An arginine on one of the target's strands stood out at this site, because the starting nanobody met it with both a backbone hydrogen bond and a salt bridge. The target was an Arm DNA-binding domain-containing protein from Pseudomonadota, possibly just one domain of it. All structures and binding effects described here, however reasonable they look, were computed rather than measured.

Target sequence: MLTDAKIRSAKPADRAWRLADTGGLFVHITPAGKKIWRYRYKFEKREKLLTLGHYPGVSLTDARAEREKARRILREGRDPSVEAKIVRLAARVNTATTFEAVARMVRAA

Starting nanobody: QVQLVESGGGLVQAGDSLRLSCAASGRTDDIDIMGWFRQAPGKERERVASILLAIDDIDYADSVKGRFTISRDNAKRTLYLQMNTLKPEDTAVYYCAAELVSDRRYWGQGTQVTVSS

This is the structural model for those sequences.
């Protein structure tokens, strides 16, 4: 299990490396020292990674909450990475009626 | 399985430019990170540049910042390294690397870059 102290003390290396929490959540430590929340999961028998944001702007508590949201989407039979993409695209259009249209296009593709 | 093939190496003069290519084939959809590494004779392999593909997060080694640029062409599944203002210290075998979602890593066979003064 991660703590904020452990994340803050993590040092960059010559390659990116992973500092694991539980349930597929980890921090990716880049060579530049960026700390990126990632969630590793399986969908349709393929391993996938969802990016949840940057530490410390996205806290350990928030990252764990985002993991749980992604797990719920998985239980409903949908790909959390696809759902996150739909939300990003729909936000640029900024209308409720176009959200469903964008969702259909992304899910169909 | 992922296969990586580098090209574009050669012998150039100090101050010249060179562009390296790395063609990826196989199960390329699983690639999370790609990068360029180099190894000079008698030295350890060192990172030159890397990109985390999901968010286009790019990292450069301090020794090449401002001179080298990493880029990619998704349609051709090709990673590039544009090397400007080359120095004799840049002489090395340059390797392309890919890390998968599974954290598994693949290397190309390398391409020689030689920079004469």

Numbering was sequential along each chain, with no antibody scheme applied. The arginine was target R18, on a basic surface that also included R15, K34, R38 and R46. In each round, a script made one or more swaps in the incumbent, the best binder so far.

## Round 1: D59->M

Binder D59, in CDR2, rested against A32 in a target loop. Swapping it for methionine was predicted to be strongly deleterious. The variant had no reliable binding pose, perhaps because a longer, uncharged side chain suited this loop poorly.

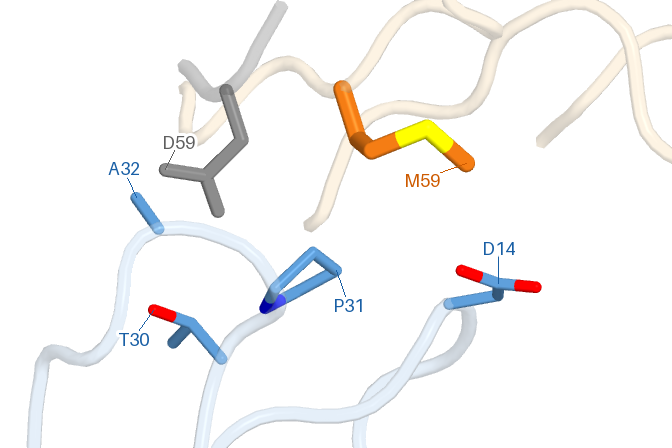
D59->M near target P31 and A32, with the old side chain in gray, the new one in orange and target residues in blue. Dashes in these pictures mark polar contacts in a single prediction; the discussion ignores those that don't recur across predictions.

## Round 2: I33->R

In CDR1, I33 only grazed target A16 and H28. With arginine there, computed binding fell sharply, and the complex could not be modelled with confidence. The position may have had little room for a long side chain, and a positive charge was probably unwelcome on so basic a surface.

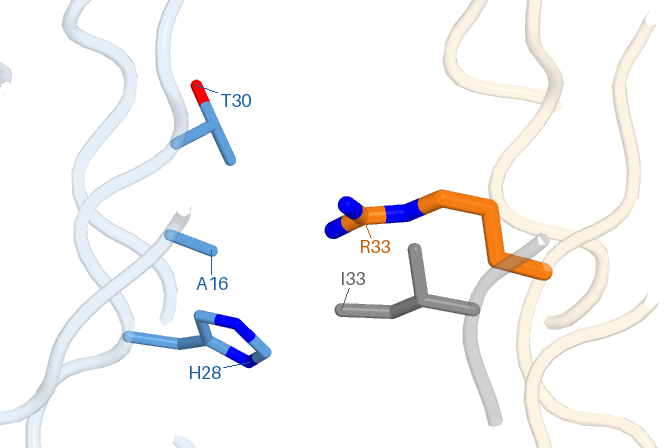
I33->R beside target A16, H28 and T30.

## Round 3: D32->L and D103->N

CDR1 residue D32 formed a salt bridge with target R38 and touched L49, while D103 in CDR3 paired with target R15 and R18. Together, the swaps were expected to hurt badly. No dependable pose emerged. Both removed negative charges facing arginines, but their separate effects could not be told apart.

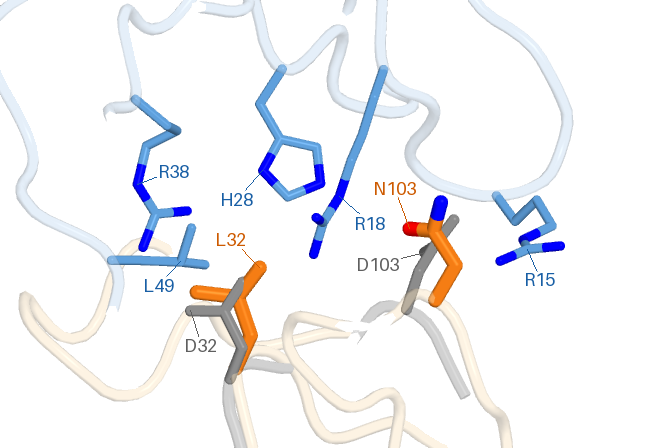
D32->L and D103->N, laid onto the earlier pose, near target R15, R18, R38 and L49.

## Round 4: D103->Q

D103, salt-bridged to target R15 and R18, was now swapped alone for glutamine. Computed binding went up, and this variant became the incumbent.

Q103 gave up the salt bridges but still lay against target R18, which gained an ionic partner in binder D32. Binder L52 picked up contact with target H28, and binder D59 shifted its packing from target A32 to P31. A neutral residue at 103 may have freed R18 for a more favorable pairing with D32.

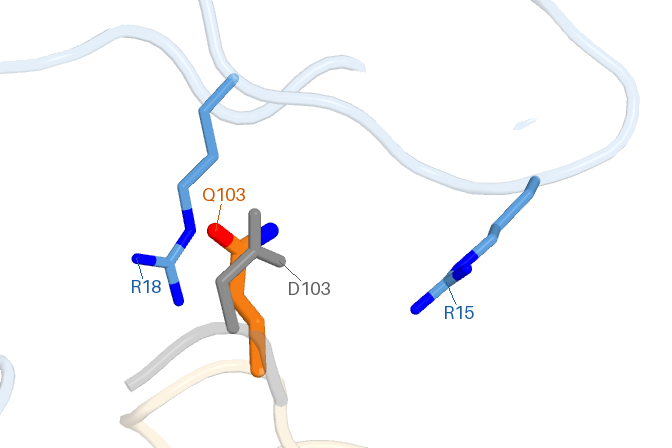
D103->Q beside target R15 and R18.

## Round 5: D57->G

D57 in CDR2 lay along target K34 and formed a salt bridge with it. Glycine was predicted to be highly deleterious, leaving the binder without a well-defined placement. The likely cost was the loss of both charge pairing and packing, possibly compounded by a more flexible loop.

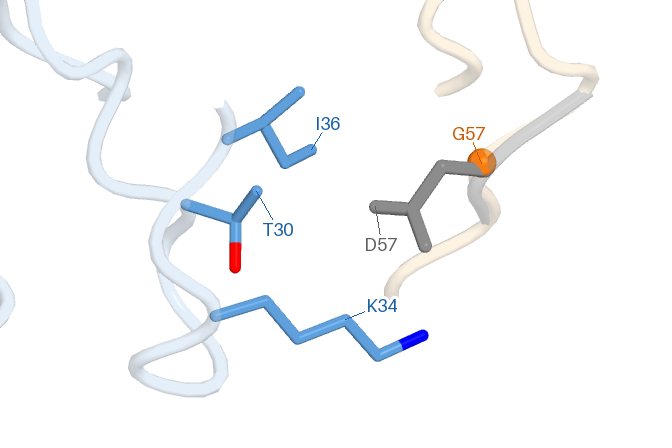
D57->G, laid onto the earlier pose, near target K34 and I36.

## Round 6: R105->I

CDR3 residue R105 packed against target R15, bringing like charges close together. The swap to isoleucine was expected to hurt considerably. I105 scarcely reached R15, although binder framework residue F37 came into contact with it. Arginines can stack despite their charges, so the lost packing may have mattered more than the relieved repulsion.

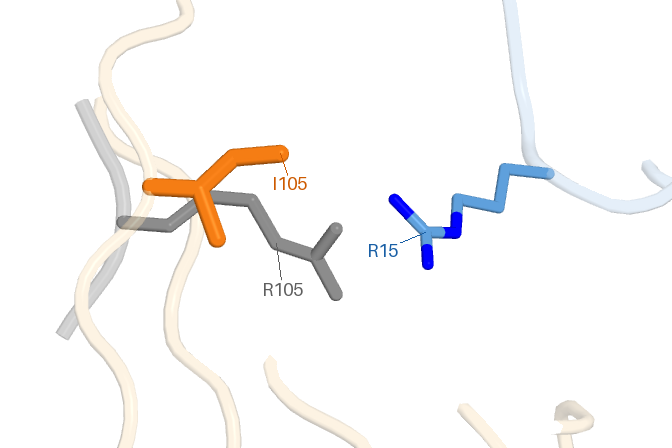
R105->I beside target R15.

## Round 7: L52->G

In the incumbent, CDR2 residue L52 leaned on H28 in a target strand. Computed binding dropped steeply with glycine, and no pose was trustworthy. Removing the side chain probably left a gap where leucine had supplied a nonpolar surface for the histidine ring.

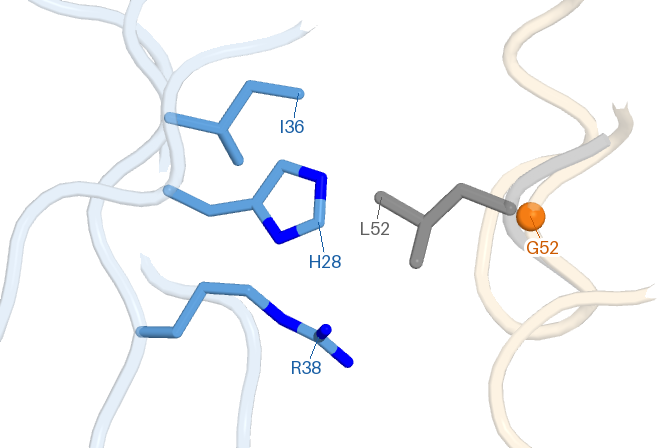
L52->G, laid onto the earlier pose, near target H28, I36 and R38.

## Round 8: I33->Y

Binder I33, with its faint contact to target A16 and H28, was swapped for tyrosine. The predicted effect was strongly deleterious.

Y33 did pack against both residues, and binder D59 regained packing on target A32. However, binder D32 lost its salt bridge to target R18, framework R47 lost its own to target D14, and binder L52 left H28. The ring seemed to win local contact by displacing its neighbors, consistent with the limited room suggested by arginine.

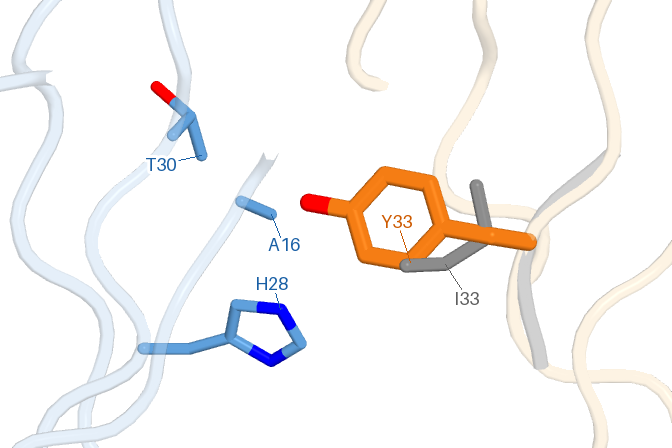
I33->Y beside target A16, H28 and T30.

## Round 9: D32->Y and E99->L

Binder D32 bridged target R18 and R38, and E99 in CDR3 paired with target R15. Computed binding went far down when both were swapped, and the binder's position became uncertain. Stripping acids from an arginine-rich interface was a plausible cause, though neither swap could be singled out.

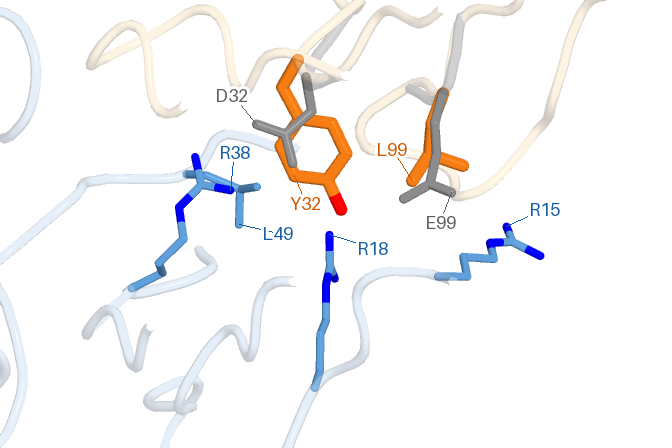
D32->Y and E99->L, laid onto the earlier pose, near target R15, R18 and R38.

## Round 10: D57->Y and D59->E

In CDR2, D57 paired with target K34, while D59 touched target P31 and hydrogen-bonded to the backbone of A32. This combination was expected to hurt severely, and it gave no convincing complex. Tyrosine could not replace the charge facing K34, and glutamate may have been too long for the backbone bond. Either could have been responsible.

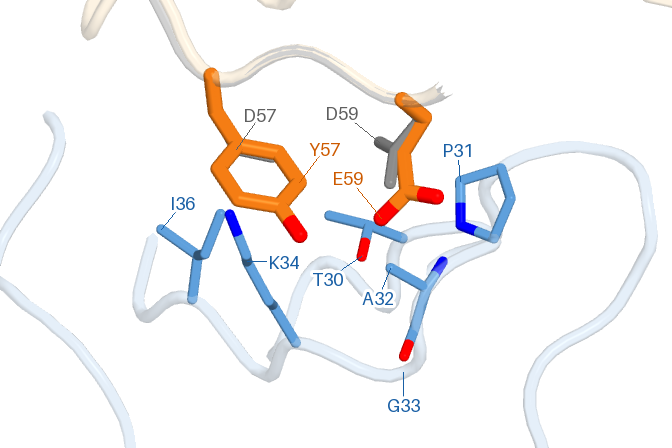
D57->Y and D59->E, laid onto the earlier pose, near target P31, A32 and K34.

## Round 11: V101->Y and Q103->N

CDR3 residue V101 made a backbone hydrogen bond to target R18 and nestled against E47 and L49, while binder Q103 lay on R18. The paired swaps were predicted to be very deleterious. The pose could no longer be assigned reliably. Tyrosine may have crowded the strands, or the shorter asparagine may have covered R18 less well.

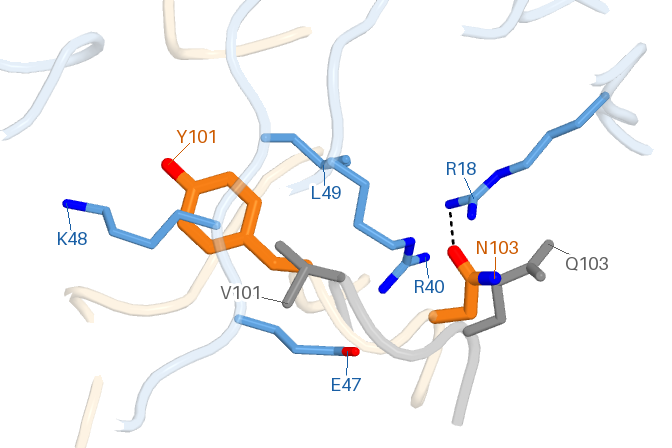
V101->Y and Q103->N near target R18, E47, K48 and L49.

## Round 12: L52->R and E99->P

Binder L52 contacted target H28, and binder E99 formed a salt bridge with target R15. With arginine and proline in their places, computed binding plunged and no credible pose remained. Arginine added positive charge near target R38, whereas proline removed an acid and constrained the CDR3 backbone. Their contributions were not separable.

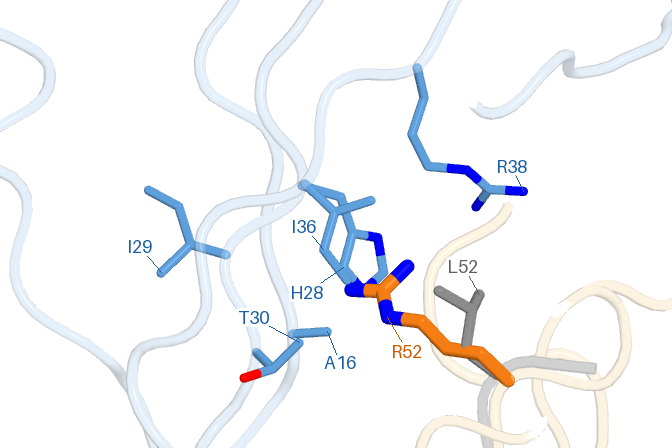
L52->R, laid onto the earlier pose, near target H28, I36 and R38.

## Round 13: D30->S and V101->Y

D30 in CDR1 was salt-bridged to target R46, and binder V101 sat against target E47 and L49 while bonding to R18. These swaps together were expected to hurt.

S30 made no persistent contact. Y101 kept the backbone bond and packed on target K48 and L49, but not on E47. Either change could have explained the decline. Because tyrosine was compatible with a pose here, Q103->N probably contributed to the larger loss in round 11.

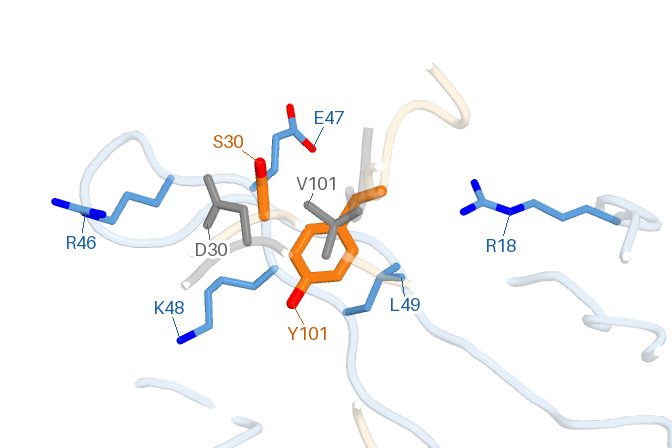
V101->Y and D30->S near target R18, R46, E47, K48 and L49.

## Round 14: D32->T

Binder D32, the partner of target R18 and R38, was swapped alone for threonine. This was predicted to be markedly deleterious, with no stable placement of the binder. Threonine is small and polar but uncharged, which pointed to the carboxylate as the feature these arginines needed.

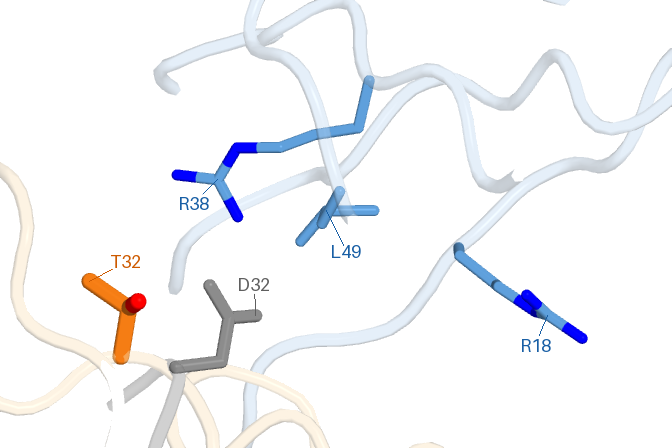
D32->T near target R18, R38 and L49.

## Round 15: D30->Q and S102->T

Binder D30 paired with target R46, whereas S102 in CDR3 had no lasting contact with the target. The combination was predicted to be beneficial and was carried forward, with Q103, as the new incumbent.

Q30 hydrogen-bonded to the backbone of target E47, and T102 packed against that same residue. Binder F37 gained contact with target R15, and R46 had a salt bridge with binder D29. Glutamine's reach and threonine's extra methyl group may both have improved the fit around E47, but neither was tested alone.

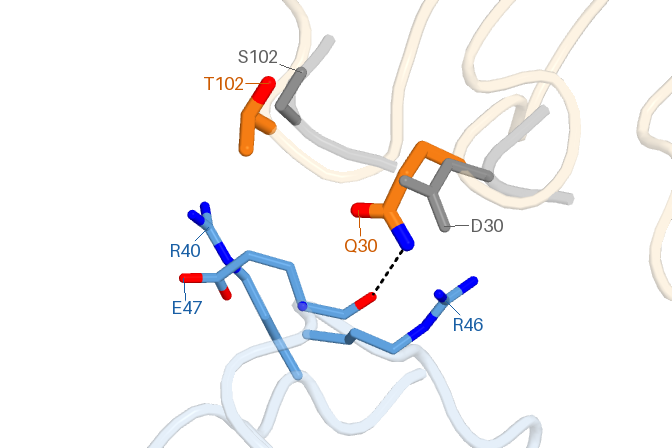
D30->Q and S102->T near target R40, R46 and E47.

## Round 16: V101->E

Binder V101 now packed across target E47, K48 and L49, with its backbone bonded to R18. Glutamate sent computed binding sharply down.

E101 retained the backbone bond and the L49 contact but placed its charge near target E47. Packing was lost between binder T102 and E47, binder D32 and L49, and binder F37 and R15. Target R15 gained a salt bridge with binder E99 and a backbone bond with Q103, which did not compensate. Repulsion from E47 and the loss of valine's compact fit were the likely causes.

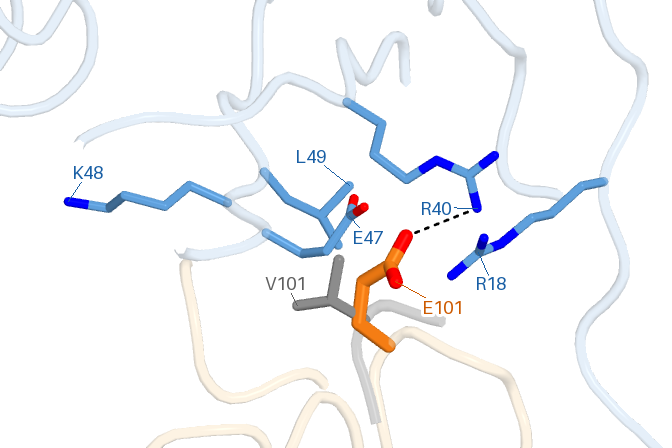
V101->E near target R18, E47, K48 and L49.

## Round 17: D32->Y

Binder D32, still bridging target R18 and R38 and touching L49, was swapped for tyrosine with no accompanying change. This was expected to hurt greatly, and no firm pose was found. As with threonine, the missing negative charge offered the simplest explanation, with the ring's bulk a possible further cost.

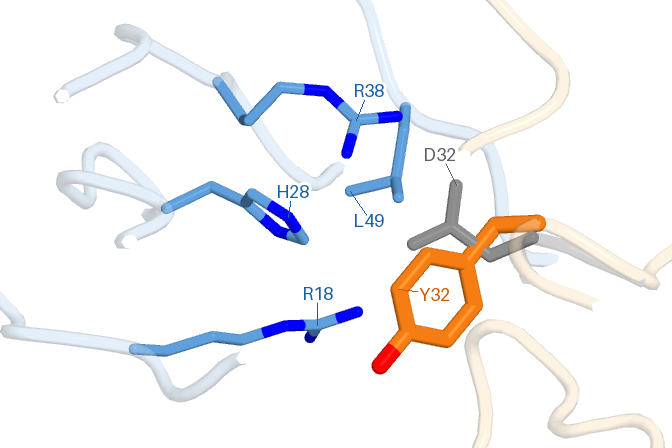
D32->Y, laid onto the earlier pose, near target R18, R38 and L49.

## The resulting design

The best design overall came from round 15 and carried D30->Q, S102->T and D103->Q. Its interface was confidently modelled, and its predicted binding was far better than that of the starting nanobody.

Final sequence: QVQLVESGGGLVQAGDSLRLSCAASGRTDQIDIMGWFRQAPGKERERVASILLAIDDIDYADSVKGRFTISRDNAKRTLYLQMNTLKPEDTAVYYCAAELVTQRRYWGQGTQVTVSS

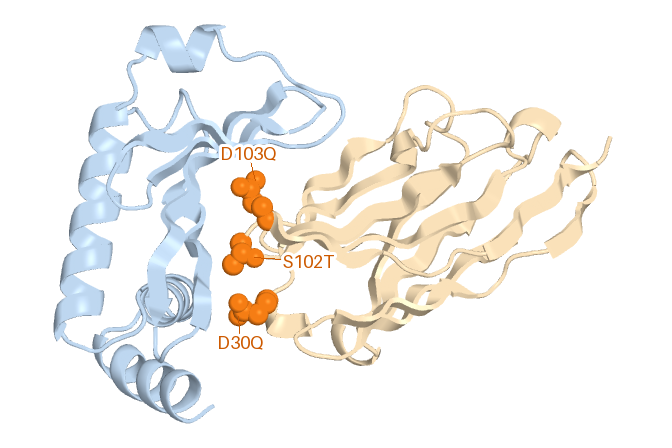
The whole final complex, with the target in pale blue, the binder in pale orange and side chains that differ from the start as orange spheres.

## What the predictions favored

The predictions favored acids at particular binder positions: D32 between target R18 and R38, D57 beside target K34, and D59 at the target's P31–A32 loop. Binder D29 and framework R47 supplied further salt bridges, to target R46 and D14 respectively, although neither was varied.

Elsewhere, the models preferred a close fit from uncharged side chains: leucine at binder 52 against target H28, compact valine at 101 across target E47 to L49, and glutamine at 103 on target R18. Glutamine at 30 and threonine at 102 were favored as a pair around target E47. Arginine at 105 was preferred to isoleucine despite facing target R15.

The swaps to avoid, by these predictions, were those that removed the charge at binder 32, trimmed 52 or 57 to glycine, put a larger side chain at 33 or methionine at 59, or brought an acid to 101 beside target E47.